# Side-chain changes in a minibinder against a DUF3081 protein

The target was a DUF3081 domain-containing protein from Colwelliaceae: MSTINISHYLYVFNHLLDKGVNREGKRHCGELSVWHDMDGYTCYIGYKDLTMSLYFHNRFAYDYQDESTLKAFMLLIDNTFKKLSVR

The starting design was a helical minibinder of 86 residues: DPVSDEAQEIILWIIIILRQFGQRRARKRIQRLASEFMRAMLRGASKRRLRRIKNKVIRIVKRVLKRASKRLIRLVRPLLRDLEGL

Here is the predicted structure of the unmutated complex.
């Protein structure tokens, strides 16, 4: 798995949480959804049937079926981060 | 730089927690500082510049905690201590 810096994912997460449309306890922006659970310091990013869990201290996990979905997700997050950090 | 990355991670978690407790003004100020910190890191800014931004975040968080509920203090205090140690 690519070792993308967790702070980049959290940066994107926070932006989506701020800009997304609230629906059923999640914030939605395009094909991405974000939500969180503070009982265990856990953030979630959803993309189609993929869920990424972000834990404190640089831990994370993916739940997905197809590798193509994971690759598309990682590219979408990376592109979003680049757009946000440019300006 | 792993120290700067850890600081940014902590700042981003503080923002998420503050959102849950309706701390809108402090959260927005810290969000601007987190964006400034991220851009500075990506442009190779000095450790002194990054530390100045971090210290601004610390000051805001300390002010929030002066009047915070017990639950907010419990969630944020460990993060603040970690941030201060970097």
């Amino acid at each position: 798995m690519s070792t993308i810096n967790i702070s980049h994912y959290l940066y994107v997460f926070n932006h989506l949480l701020d800009k997304g449309v609230n629906r059923e306890g999640k914030r939605h922006c395009g094909e991405l959804s974000v939500w969180h659970d503070m009982d265990g310091y856990t953030c979630y990013i959803g993309y189609k049937d993929l869920t990424m869990s972000l834990y404190f201290h640089n831990r994370f996990a993916y739940d997905y079926q197809d590798e193509s979905t994971l690759k598309a997700f990682m590219l979408l997050i990376d592109n979003t981060f680049k757009k946000l950090s440019v300006r | 730089d792993p120290v700067s990355d850890e600081a940014q991670e902590i700042i981003l978690w503080i923002i998420i927690i503050l959102r849950q407790f309706g701390q809108r003004r402090a959260r927005k100020r810290i969000q601007r500082l987190a964006s400034e910190f991220m851009r500075a890191m990506l442009r190779g800014a000095s450790k002194r510049r990054l530390r100045r931004i971090k210290n601004k975040v610390i000051r805001i968080v300390k002010r929030v905690l002066k009047r915070a509920s017990k639950r907010l203090i419990r969630l944020v205090r460990p993060l603040l201590r970690d941030l201060e140690g970097l």

Binder helix 1 lay across a largely hydrophobic target surface that included L10, F13, Y41 and F56, flanked by the acidic D18 and D39. Helix 2 met target Y11 and F81, while helix 4 reached target D39, Y41 and F56.

All structures and outcomes here were computed, and none was tested experimentally. Each variant was compared with its parent sequence, the best design up to that point.

## 1. I17W

Binder I17 rested against target Y41. Replacing it with tryptophan ranked lower. The larger ring found no additional partner, so its bulk apparently offered little.

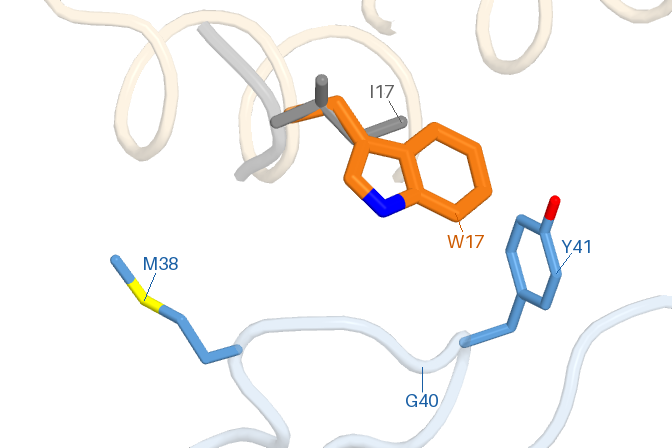
I17W beside target M38, G40 and Y41, with the old side chain gray, the new one orange and target residues blue. These views use one predicted model apiece and draw its polar contacts as dashes; the text counts only contacts that most of the models share.

## 2. Q8A+W13I+A34F

Binder Q8 touched target S7, A34 grazed target Y11, and W13 nestled among target L10, Y41 to C43, and L54 to F56. Predicted binding was weaker. The binder shifted, with I13 reaching only target G40, Y41 and F56, and F34 meeting target L10 and N14. Isoleucine may have underfilled the pocket, although its effect was not isolated.

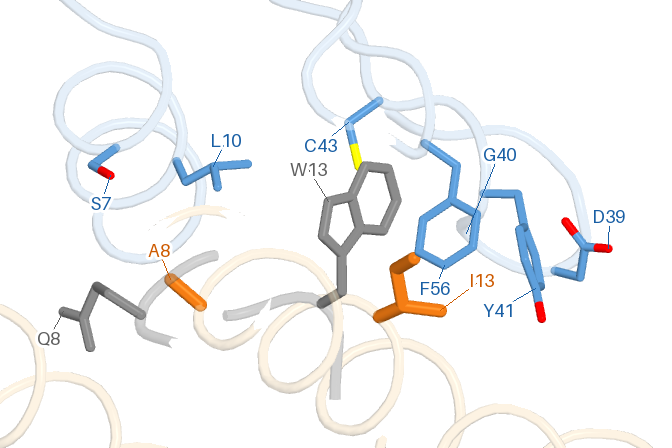
W13I and Q8A with target S7, L10, Y41 and F56.

## 3. D5R+L12I+L75A

Binder D5 hydrogen-bonded to target N5, L12 covered target S7, L10 and Y11, and L75 lay against target Y41. The variant scored below the parent sequence. R5 and A75 made little contact, while I12 traded target S7 for N14. Several small losses probably added up.

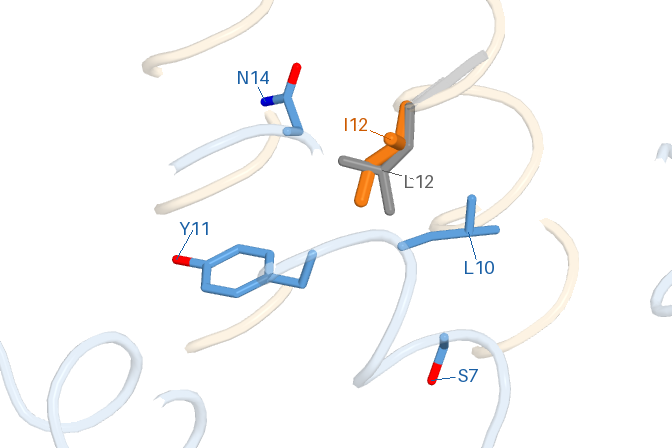
L12I among target S7, L10, Y11 and N14.

## 4. M38Y

In helix 2, binder M38 fitted among target H8, Y11 and F81. Tyrosine was computed to be unfavorable. It contacted target F81 and S85 instead, and binder L42 lost target F81. Flexible methionine seemed to follow this surface better than a rigid ring.

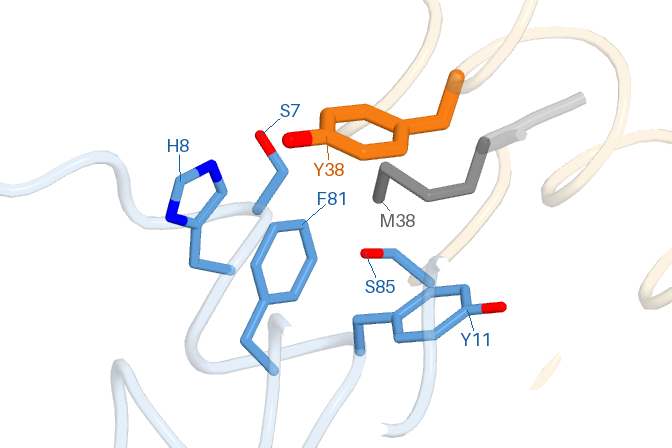
M38Y with target H8, Y11, F81 and S85.

## 5. I16D+R19F+R27Y

Binder I16 sat against target F13, N14, H36 and C43, and both arginines formed salt bridges with target D18. This combination ranked far lower. D16 hydrogen-bonded to target H36 but left the hydrophobic contacts, and both bridges vanished, though binder K28 supplied another. Placing a carboxylate in a nonpolar pocket probably compounded the lost charge pairing.

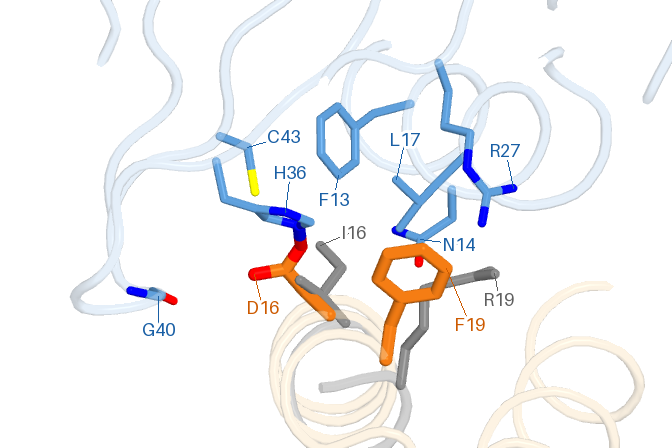
I16D and R19F with target F13, L17, H36 and C43.

## 6. D5E+I16A+R43N

Binder D5 bonded to target N5, I16 occupied the pocket by target F13, and R43 brushed target V86. Together the changes were expected to hurt. E5 lost the hydrogen bond, and A16 touched only target M38, suggesting that alanine was too small for the pocket.

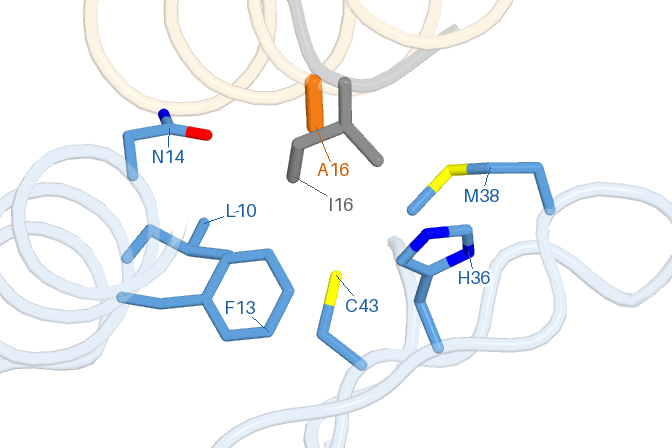
I16A with target F13, H36, M38 and C43.

## 7. W13F+R19K+M38S

Binder W13 lay between target L10, Y41 and F56, R19 paired with target D18, and M38 touched target H8, Y11 and F81. The variant ranked lower. On the target, T42, C43, L54 and Y55 lost contact with position 13, D18 formed no bridge to the lysine, and only Y11 met the serine. Any of these shortened side chains could have been responsible.

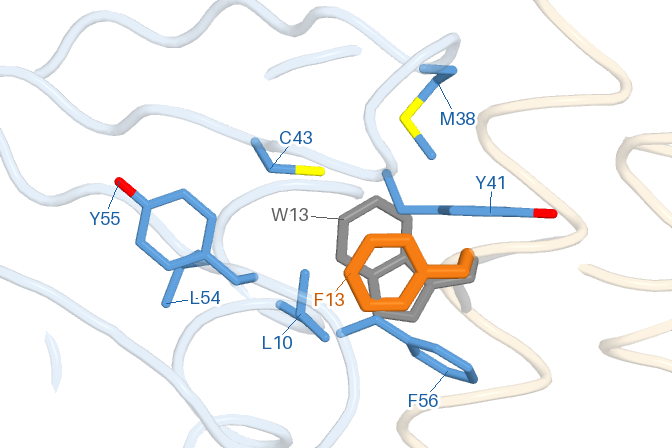
W13F with target L10, M38, Y41 and F56.

## 8. L12M+M38H+D82W

Binder L12 and M38 shared target Y11, while D82 skimmed target F56. Predicted binding weakened. H38 hydrogen-bonded to target S85 and W82 leaned on target F56 and H57, but binder S35 and L42 lost their respective holds on target Y11 and F81. The new contacts apparently did not repay the disturbance along helix 2.

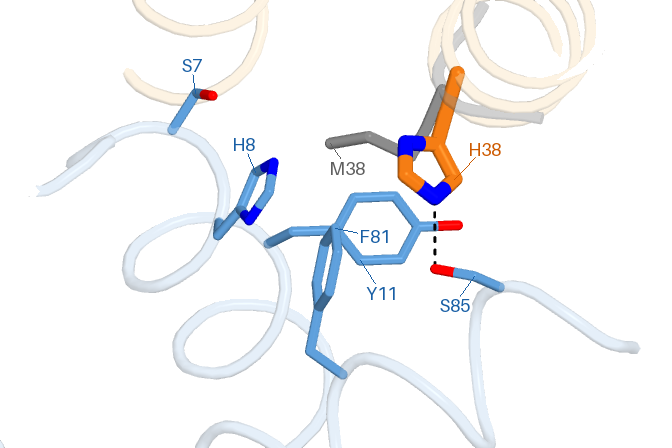
M38H with target Y11, F81 and S85.

## 9. W13R

Binder W13 made broad contact with target L10, Y41 to C43, and L54 to F56. Arginine scored above it, and this variant became the parent sequence. R13 still lay against target L10 and F56 and added hydrogen bonds to the backbone of target Y41 and Y55. Its long stem probably preserved enough packing while its guanidinium group satisfied backbone carbonyls.

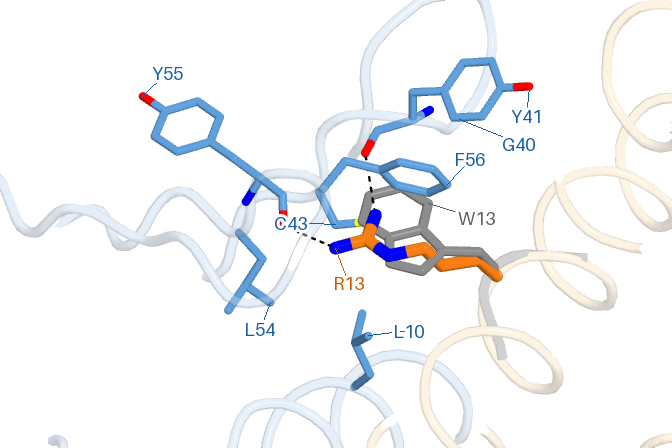
W13R with target L10, Y41, Y55 and F56.

## 10. E9Y

In the new parent sequence, binder E9 rested on target L10. Tyrosine made predicted binding much weaker. Y9 reached target Y55 and F56 and bonded to the backbone of target Y41 and L54, while binder D5 and L12 lost contacts. The ring may have intruded on the pocket used by R13 and unsettled helix 1.

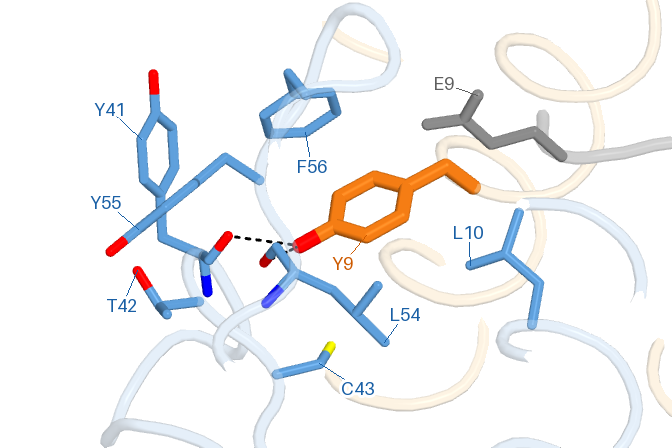
E9Y with target L10, Y41, L54, Y55 and F56.

## 11. D5A+E9Y+R39A

Binder D5, E9 and R39 contacted target N5, L10 and R87, respectively. The variant scored far below the parent sequence. Y9 again lay against target Y55 and F56, and both alanines gave up hydrogen bonds. Given its effect alone, the tyrosine was the likeliest main cause.

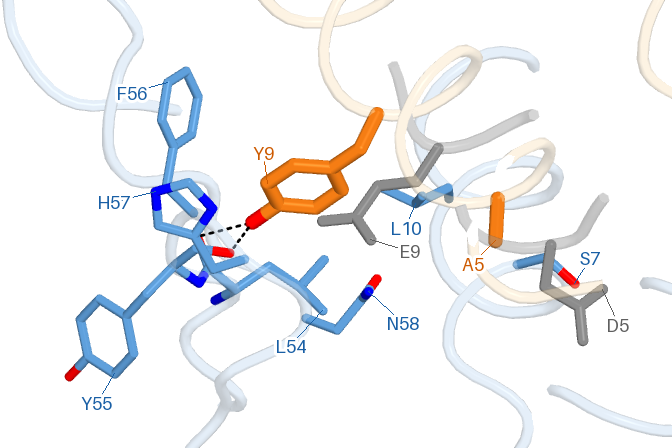
E9Y and D5A with target S7, L10 and L54 to F56.

## 12. I17L+R39Q+L42T

Binder I17 touched target Y41, R39 held target R87, and L42 met target F81. These changes were computed to be unfavorable. L17 and Q39 made only glancing contact, and T42 had no lasting partner. Thinner packing at the interface edges was a plausible cause.

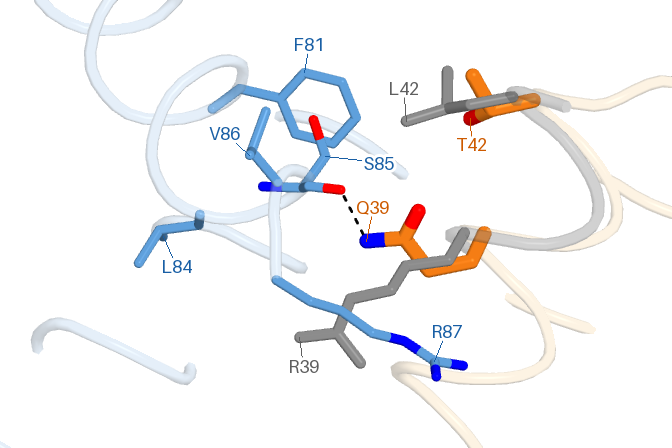
R39Q and L42T with target F81, S85 and R87.

## 13. I16V+F21Y+R27W

Binder I16 filled the pocket by target F13 and H36, F21 had no consistent partner, and R27 paired with target D18. The variant ranked higher, and all three changes were carried forward. V16 stayed in the pocket, the Y21 hydroxyl bonded to target D39, and W27 lay against target D18. Binder Q20 also gained a bond to the backbone of target M38. A closer fit to that loop may have helped, but no single change could be credited.

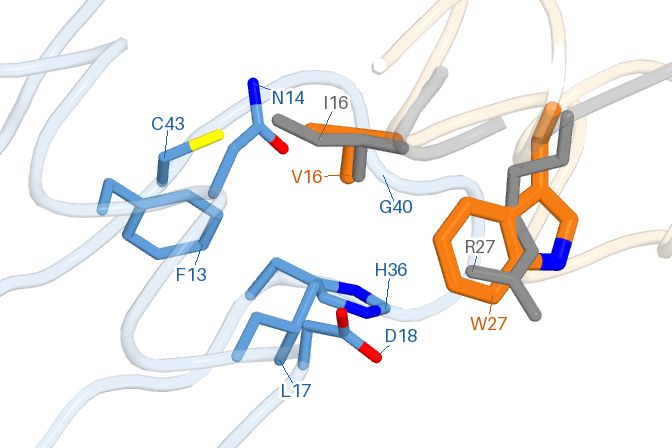
I16V and R27W with target F13, D18, H36 and C43.

## 14. Q20R+Q31F+D82E

Binder Q20 contacted target H36, M38 and D39, Q31 hydrogen-bonded to target D18, and D82 scarcely reached target H57. Predicted binding was stronger, making this the next parent sequence. R20 kept the backbone bond to target M38, F31 covered target Y11, N14 and H15, and E82 bonded to target H57. Aromatic packing and the longer reach of glutamate could both have contributed.

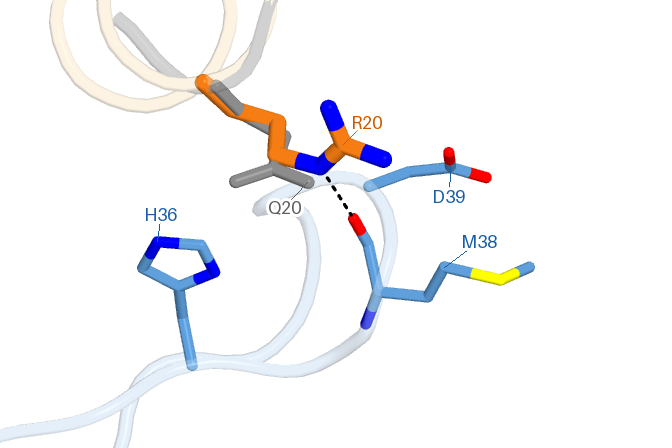
Q20R with target H36, M38 and D39.

## 15. R13F+I17Y+L79M

Binder R13 bonded to the backbone of target Y41 and Y55, I17 touched target G40 and Y41, and L79 met target F56. The variant ranked about level with the parent sequence, which was retained. Binder F13 packed into the pocket without those bonds, Y17 bonded to target D37 and Y41, and M79 added target Y41. Such gains may have offset the losses, which included the bridge from binder R19 to target D18.

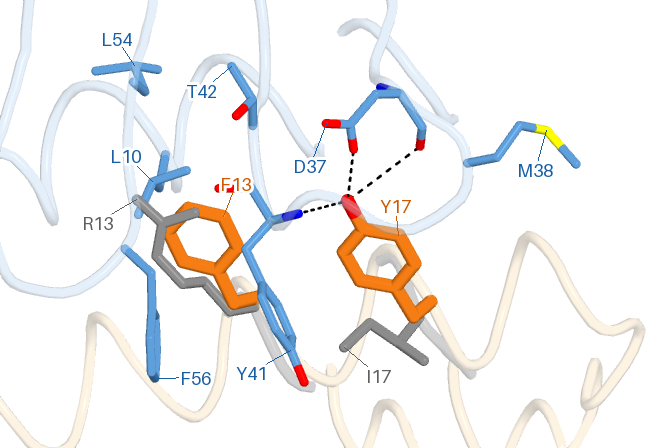
R13F and I17Y with target L10, D37, Y41 and F56.

## 16. D5Y+E9S+R20Y

Binder D5 hydrogen-bonded to target N5, E9 to the backbone of target H57 and N58, and R20 to that of target M38. Replacing all three was expected to hurt. Those bonds disappeared, leaving the tyrosines with packing alone and S9 bonded to the backbone of target S7. The original polar links seemed better suited to these loops.

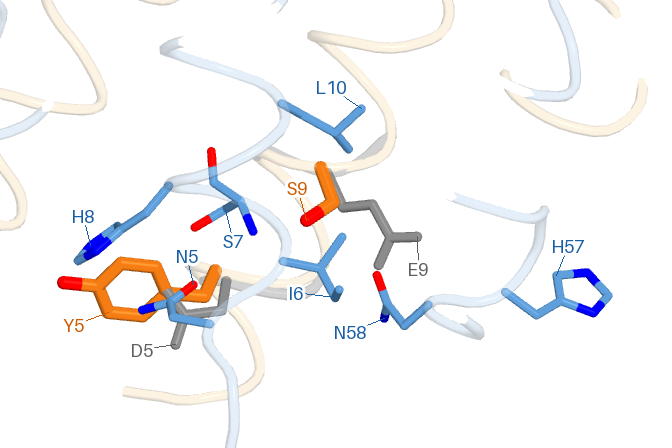
E9S and D5Y with target N5, S7, H57 and N58.

## 17. R19E

Binder R19 paired with target D18 and bonded to the backbone of target L17, but lay near the positive target R27. Reversing its charge ranked lower. E19 formed a salt bridge with target R27 at the expense of both earlier polar links. Proximity to the acidic target D18 may have added to the cost.

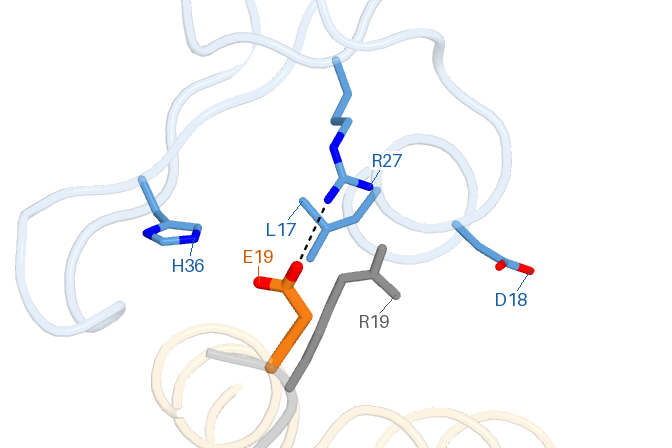
R19E with target L17, D18, R27 and H36.

## What the target asks of a binder

The best design was variant 14, which carried W13R+I16V+Q20R+F21Y+R27W+Q31F+D82E and ranked far above the start, with a confidently predicted interface: DPVSDEAQEIILRIIVILRRYGQRRAWKRIFRLASEFMRAMLRGASKRRLRRIKNKVIRIVKRVLKRASKRLIRLVRPLLRELEGL

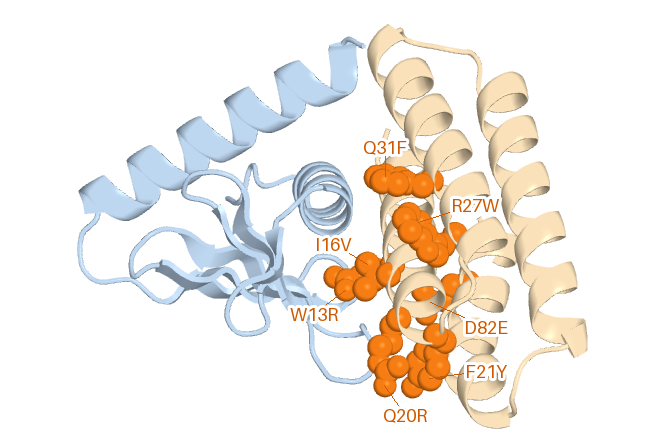
The final complex, with the target pale blue, the binder pale orange and side chains that differ from the start as orange spheres.

The predictions favored an interface centered on binder helix 1, with glutamate at 9, leucine at 12, a branched hydrophobic residue at 16 and arginine at 19 facing target D18. Position 13 suited arginine, which combined packing with backbone hydrogen bonds, although phenylalanine kept pace in one combination.

Around this core, they favored methionine at binder position 38 and leucines at 42 and 75. Aromatic residues at 21, 27 and 31, arginine at 20 and acids at 5 and 82 also belonged to the best design, though they were tested only in groups. The predictions argued against tyrosine at 9 or 38, tryptophan at 17, negative charge at 16 or 19, and trimming well-packed side chains to alanine or serine.